User: What surface does this nanobody cover on its target, a hemagglutinin from a Porphyromonadaceae bacterium?

Target: MIIKSTNLSKSPLMEFFQVMKLIAGYLGKEDMETLKLAVVATAFLVGFDTLDAAVKQADKSGFTTVKRERDSVRDNTFVGFMEFLRSMTRYPDPDVSEAARRLLFVTEKYGKSIQAMAREQETSILHNWVGDMRQTGNVALLEKLTHLPWIDKIDEENTQYEATHISSTEEKSTYVTGLTDKARKEMQKAFENLCEAINSHAFIDGETPYIGLADKINVEVANAQQLAKSRATLLKNKKKKKQEKQ

Starting nanobody: QVKLEESGGGSVQTGGSLRLTCAASGRTLSLYRMGWFRQAPGKEREFVSGILRGGSPTGYADSVKGRFTISRDNAKNTVDLQMNSLKPEDTAIYYCAALFDVGGPLSVSNADYWGQGTQVTVSS

Folding the sequences together gives this model.
Amino acid sequence: MIIKSTNLSKSPLMEFFQVMKLIAGYLGKEDMETLKLAVVATAFLVGFDTLDAAVKQADKSGFTTVKRERDSVRDNTFVGFMEFLRSMTRYPDPDVSEAARRLLFVTEKYGKSIQAMAREQETSILHNWVGDMRQTGNVALLEKLTHLPWIDKIDEENTQYEATHISSTEEKSTYVTGLTDKARKEMQKAFENLCEAINSHAFIDGETPYIGLADKINVEVANAQQLAKSRATLLKNKKKKKQEKQ
Amino acid sequence: QVKLEESGGGSVQTGGSLRLTCAASGRTLSLYRMGWFRQAPGKEREFVSGILRGGSPTGYADSVKGRFTISRDNAKNTVDLQMNSLKPEDTAIYYCAALFDVGGPLSVSNADYWGQGTQVTVSS
Repeated sequence: MIIKSTNLSKSPLMEFFQVMKLIAGYLGKEDMETLKLAVVATAFLVGFDTLDAAVKQADKSGFTTVKRERDSVRDNTFVGFMEFLRSMTRYPDPDVSEAARRLLFVTEKYGKSIQAMAREQETSILHNWVGDMRQTGNVALLEKLTHLPWIDKIDEENTQYEATHISSTEEKSTYVTGLTDKARKEMQKAFENLCEAINSHAFIDGETPYIGLADKINVEVANAQQLAKSRATLLKNKKKKKQEKQ
Repeated sequence: QVKLEESGGGSVQTGGSLRLTCAASGRTLSLYRMGWFRQAPGKEREFVSGILRGGSPTGYADSVKGRFTISRDNAKNTVDLQMNSLKPEDTAIYYCAALFDVGGPLSVSNADYWGQGTQVTVSS
């Protein structure tokens, strides 16, 4: 069968949604009437419109709003610190300006725009960066620039974001099961029916008209399955690291 | 390519009614989110009404709510706009638009296909 898998059961709702959105886009590049897929494609797209509405309603949750706000607060404080360091490279006292340049160099090893990274990558990177900033040599450099507790404030805000993310992940998993489960189930069924029709027509009428679409579907499903495997591995490694510290 | 054709435009007096129809040749409209837009002389094209692939929900600009009704008929492969209680400010060229994409609402900037337009004139 030219469609290799439709199994997305390990994907979180938003990754599942993104796969369905990409597949809907690929359908738009094909002639559904010529492929004899118009009926199953219509059901798929109706299912997607239903899922999209359910996701948008869930996205208006209080946790989503608080999480976005805490991400923004964390980013603003970090940018403020970076702007402070950059301005201090111009301070007339060479001990001060050199301390600022050295702290910028340390920070830039983590990336050019830490605050623009994916929120979960940013959380991990800021934890490590706070650890570096608290080493004795870097504390001494910070003391030449300011008595304001920038590192402690960034650590606090990063920790508040992390706590909100953990709470929203737990509640979002329950919310998805209780509120959006029907929309996802119907979307998955319509996806399976679409793929079954593709496989059947490829068998009966030849694969050539269907291979391009099937390859794109297979790539998106495989990518989502790989993301799910990678997340499971990262969670195992986090548990090991936490247990070793205890 | 999808070719959209509007019909049912014309002139009416204030308080009258018109029914616009959008049809496509060679394509199944049920695959598309559909909508109506209008453009008065010297003004920008603006959203009037929209309908999802399943026939609901429907959406309306505030200026036409309660007066206009959008519907679709898969058997006829058409999308209609019933316009009641027409006012002189409804005078415009009315365009049918189709969107295949699933991200965001149907808008002037994201529509994939447009009809040629049909004139609606409402006299005082």

Expert: It covers a mostly helical patch that mixes nonpolar and charged side chains. Binder CDR1 lies near target Glu33 and Thr42, CDR2 near Asp49, and CDR3 near Ala24 and Leu27, with each chain numbered sequentially. Every structure and effect here comes from a computed prediction of the interface, not a measurement. Each step is compared with the parent, the best design so far.

User: What does S30L do in CDR1?

Expert: Predicted affinity falls sharply, so the parent stays. Binder Ser30 hydrogen-bonds to target Thr42, whereas leucine, lacking a hydroxyl, only rests against it. Binder Thr28 also loses a hydrogen bond to target Glu33, suggesting that a small polar residue helps seat this loop.

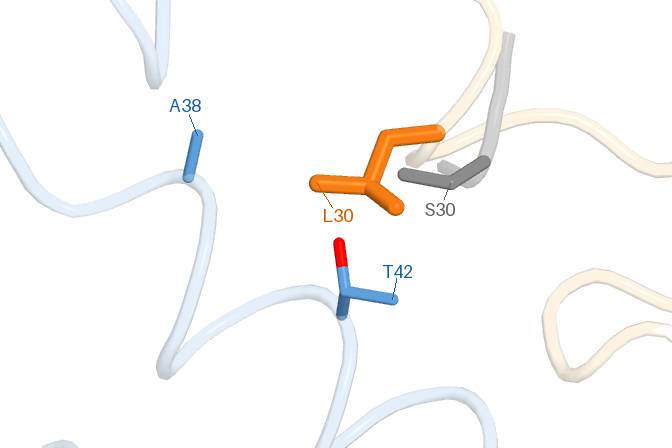
S30L beside target Ala38 and Thr42, with the old side chain gray, the new one orange and target residues blue. In every panel, a dashed line is a polar contact in that particular model; the text follows the consensus of the predictions, so the two can differ.

User: What about R27K, R53K and F100G, one in each CDR?

Expert: Predicted binding is far weaker, and they are dropped. In the parent, binder Arg27 pairs with target Asp31 and Glu33, Arg53 with Asp49, and Phe100 lies against Leu27, Gly28 and Leu45. Lysine keeps the charge, while glycine removes the ring entirely. The variant cannot be placed reliably, so the cause is unresolved.

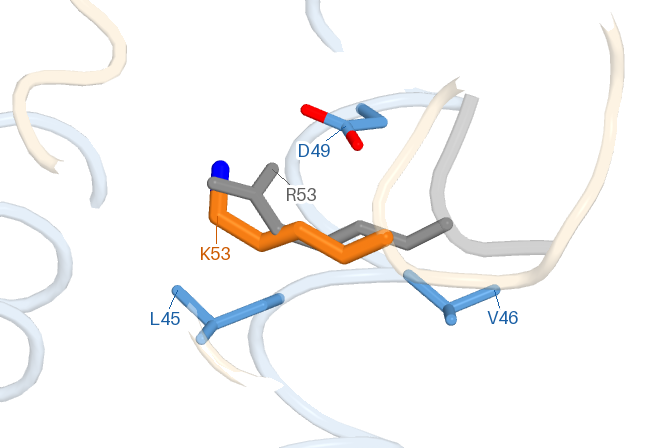
R53K near target Leu45, Val46 and Asp49.

User: And R53P with G103E and G104L?

Expert: This step is predicted to be very harmful and is discarded. Proline cannot reproduce binder Arg53's salt bridge to target Asp49, and the CDR3 substitutions replace two flexible glycines that make little or no contact. Either could matter, but no dependable pose emerges.

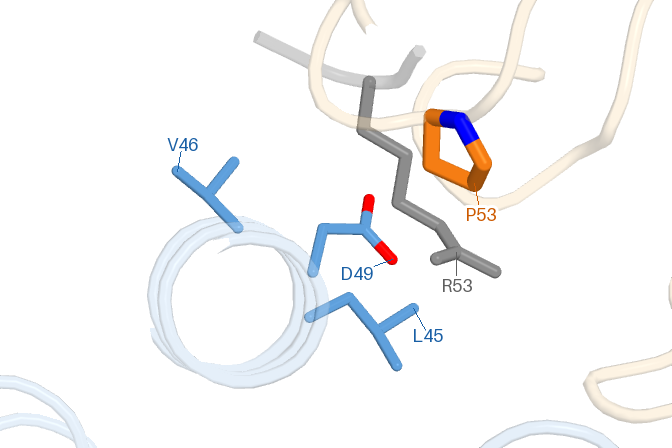
R53P with target Leu45, Val46 and Asp49.

User: How do L52N, F100W and G103H fare?

Expert: Predicted affinity rises, making this the parent. Binder Trp100 keeps the phenylalanine's contacts, and its ring NH allows a hydrogen bond to the backbone of target Ala24. Binder Asn52 and His103 settle against target Asp49 and Lys21, respectively, which their predecessors only graze. Any of the three may contribute.

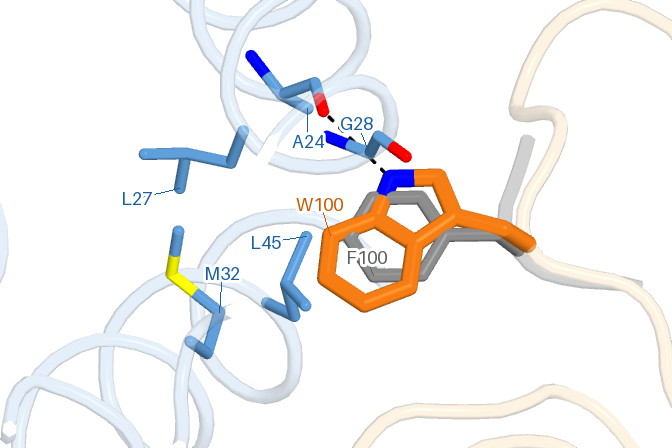
F100W among target Ala24, Leu27, Gly28, Met32 and Leu45.

User: What happens with Y32W, L99G and V102A?

Expert: The design is predicted to bind more weakly and is set aside. Binder Val102 nestles against target Lys21, Ala24 and Phe48, which the shorter alanine no longer holds. Binder Arg27 also loses its salt bridge to target Asp31, though His103 gains a hydrogen bond to Asp52. Positions 32 and 99 make no lasting contact but could affect loop shape.

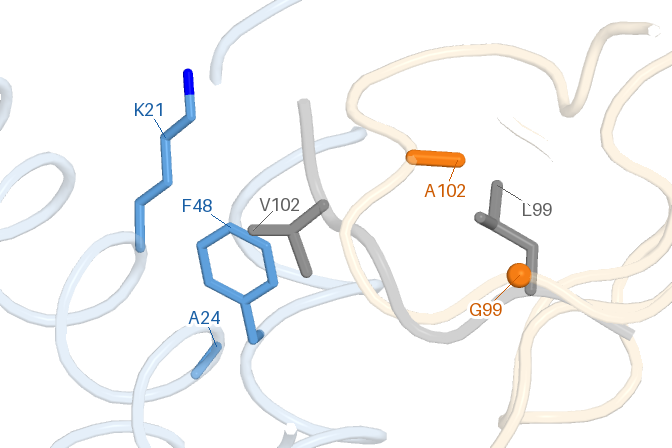
V102A and L99G, with target Lys21, Ala24 and Phe48.

User: What does G54Y do in CDR2?

Expert: Predicted binding is much weaker, leaving the parent unchanged. Binder Gly54 just brushes target Val46 and Asp49. Tyrosine may be too bulky there, or the loop may need glycine's flexibility; the variant's pose is too uncertain to tell.

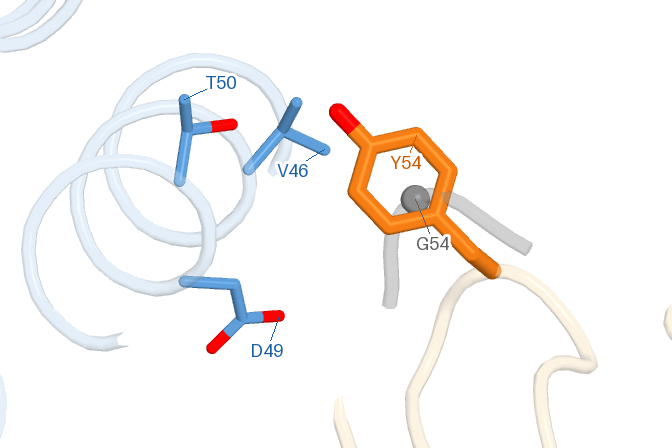
G54Y near target Val46, Asp49 and Thr50.

User: What about L99Q, V102T and H103R in CDR3?

Expert: They are predicted to be helpful, and all carry forward. The contacts do not explain why. Binder Thr102, shaped like valine but with a hydroxyl, retains only the packing against target Phe48. Binder Arg103 skims target Lys21, and Gln99 has no regular partner.

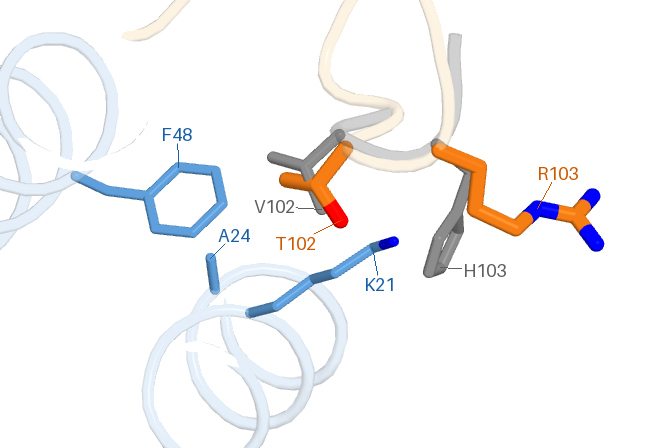
V102T and H103R beside target Lys21, Ala24 and Phe48.

User: And T28N, L31S and R103Q?

Expert: Predicted affinity falls steeply, so none is kept. In the parent, binder Thr28 hydrogen-bonds to target Glu33, and Leu31 fits against Met32, Ala41 and Thr42. Serine offers much less nonpolar surface, and glutamine removes the charge at 103, but without a trustworthy pose these remain possible explanations.

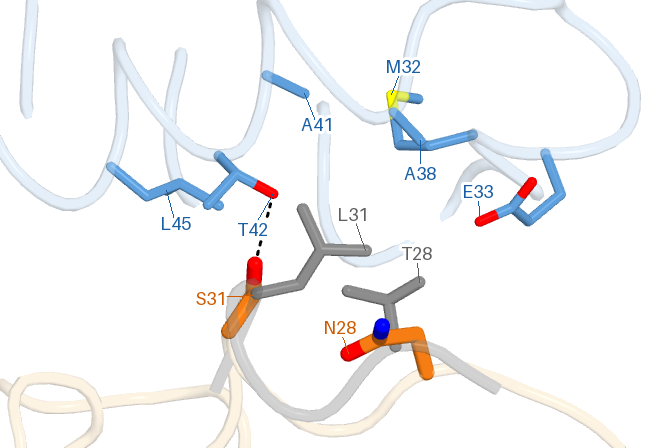
L31S and T28N, with target Met32, Glu33, Ala38, Ala41, Thr42 and Leu45.

User: What does G104R do?

Expert: Predicted binding is stronger, and this becomes the parent. Neither residue touches the target consistently, so the effect looks indirect, perhaps through CDR3 shape or overall charge. Binder Thr102 gains a hydrogen bond to target Asp49. Binder Arg103 now reaches target Phe17, lying also against Lys21 and Phe48 and pairing with Asp52. The gain comes even though binder Arg27 loses its salt bridge to target Asp31, and Arg33 its bridges to Asp49 and Asp52.

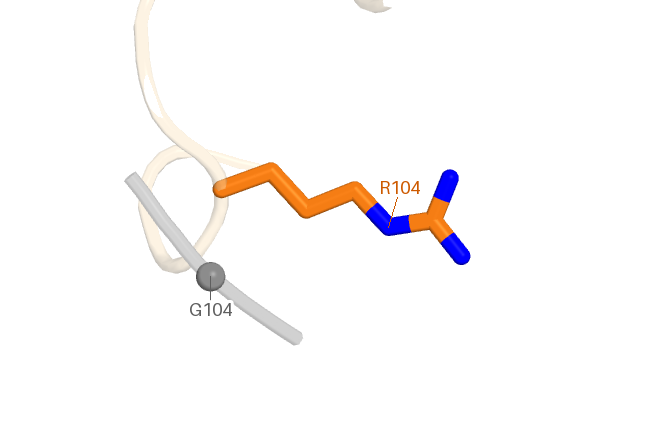
G104R, with no target residue close enough to be drawn.

User: How about S30Y, W100M and R103G?

Expert: The design is predicted to bind far more weakly and is not retained. The substitutions remove the side chains linking binder Ser30 to target Thr42, Trp100 to the Ala24 backbone, and Arg103 to Asp52. No reliable pose remains to show which matters most.

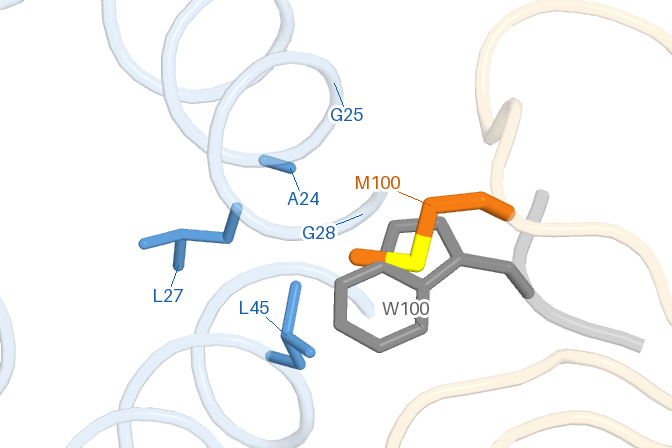
W100M among target Ala24, Gly25, Leu27, Gly28 and Leu45.

User: And L29I, P57N and R103H?

Expert: Predicted affinity falls, and the parent stands. Binder His103 still meets target Phe17 and Lys21 and makes a backbone hydrogen bond with Lys56. However, it leaves Phe48 and trades the Asp52 salt bridge for a hydrogen bond, so arginine's reach and charge may suit better. Positions 29 and 57 have no stable contacts, yet binder Thr28 loses a hydrogen bond to target Glu33.

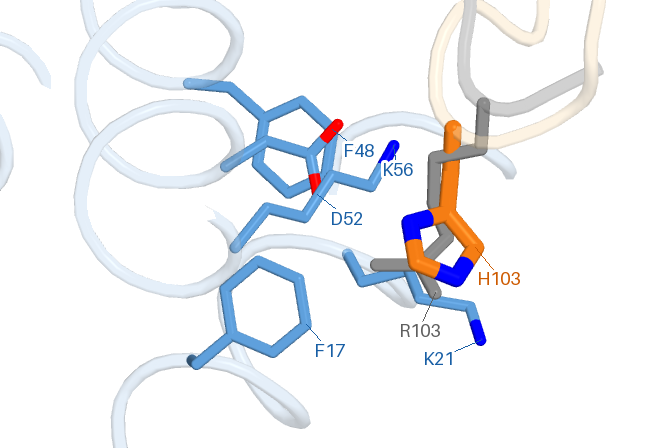
R103H with target Phe17, Lys21, Phe48, Asp52 and Lys56.

User: What follows from R103G, R104E and V108A?

Expert: Predicted binding weakens greatly, so they are dropped. Binder Gly103 gives up arginine's packing and salt bridge, while Thr102 and Thr28 lose hydrogen bonds to target Asp49 and Glu33. Positions 104 and 108 still lack steady partners. Binder Arg27 and Arg33 regain their salt bridges, apparently without compensating.

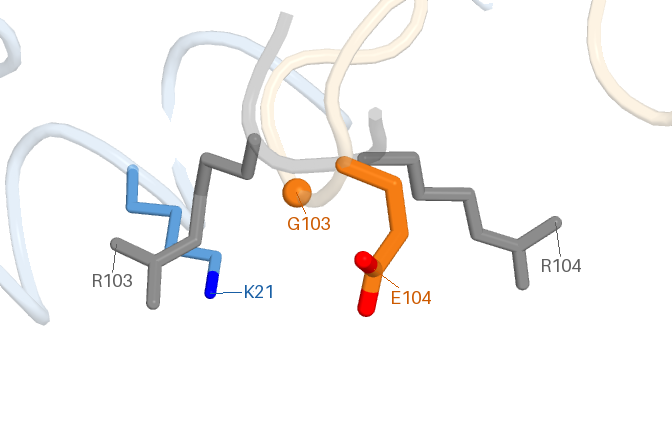
R103G and R104E near target Lys21, with the old binder laid onto the new pose.

User: What about W100F, R103G and R104G?

Expert: Restoring these starting residues is predicted to be very harmful, and the parent is kept. Binder Phe100 preserves the nonpolar contacts but cannot hydrogen-bond to target Ala24, and Gly103 hardly reaches Lys21. Binder Thr28 again loses a bond to target Glu33. The step fits a role for tryptophan and both arginines without separating them.

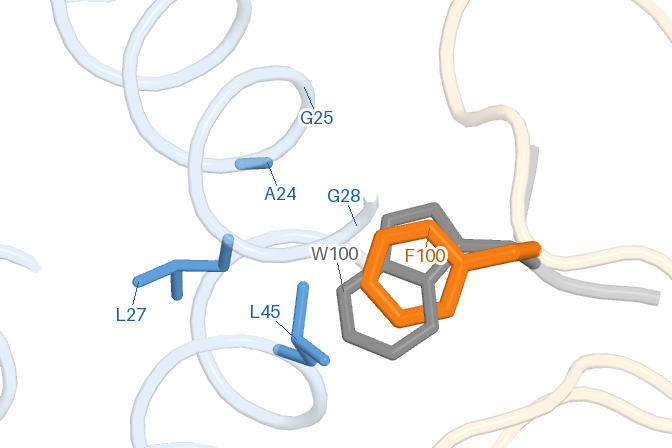
W100F beside target Ala24, Gly25, Leu27, Gly28 and Leu45.

User: And R27E, T28L and L31P in CDR1?

Expert: Predicted affinity drops a long way, so these are discarded. Binder Glu27 puts negative charge near target Asp31, Leu28 touches Glu33 without threonine's hydrogen bonds, and Pro31 loses most of leucine's packing. Each plausibly loosens the loop.

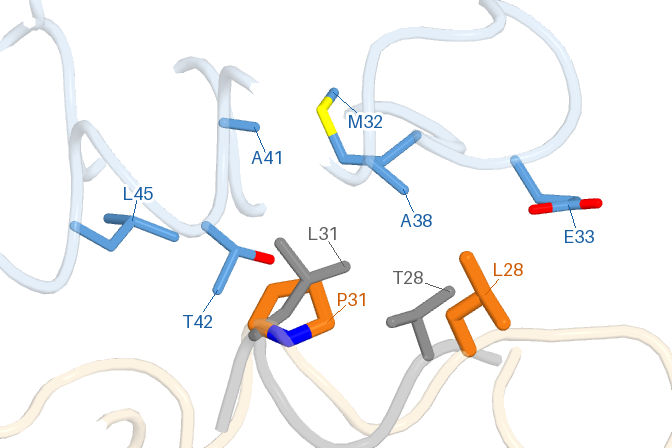
L31P and T28L, with target Met32, Glu33, Ala38, Ala41, Thr42 and Leu45.

User: Which design comes out best?

Expert: The one carrying L52N, L99Q, F100W, V102T, G103R and G104R. It has a confidently modelled interface and is predicted to bind far more tightly than the start.

Final nanobody: QVKLEESGGGSVQTGGSLRLTCAASGRTLSLYRMGWFRQAPGKEREFVSGINRGGSPTGYADSVKGRFTISRDNAKNTVDLQMNSLKPEDTAIYYCAAQWDTRRPLSVSNADYWGQGTQVTVSS

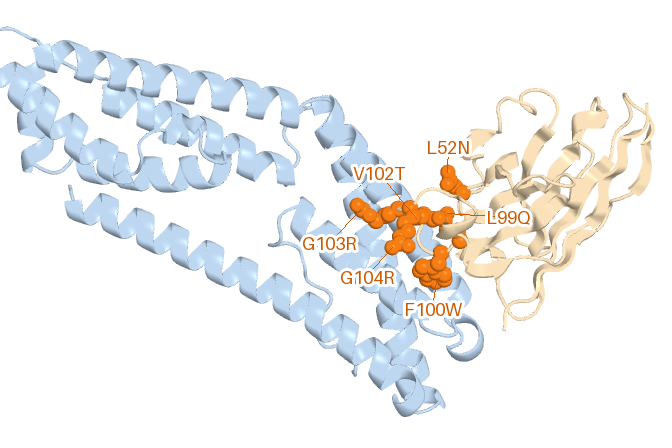
The final complex, with the target pale blue, the binder pale orange and side chains that differ from the start as orange spheres.

User: What does this target want from a binder?

Expert: The predictions favor nonpolar packing bordered by hydrogen bonds and positive charge. Binder Leu31 and Trp100 cover the patch around target Leu45, with tryptophan also bonding to Ala24. Small hydroxyl side chains suit binder positions 28, 30 and 102, facing target Glu33, Thr42 and Asp49. Long, positive arginines at binder 53 and 103 pair with target Asp49 and Asp52, and Arg104 appears to help indirectly.

The predictions disfavor leucine at binder 30 and tyrosine at 54. Less certainly, since those substitutions come in groups, they advise against shrinking 31, 100, 102 or 103, replacing Arg53, or placing negative charge beside target Asp31.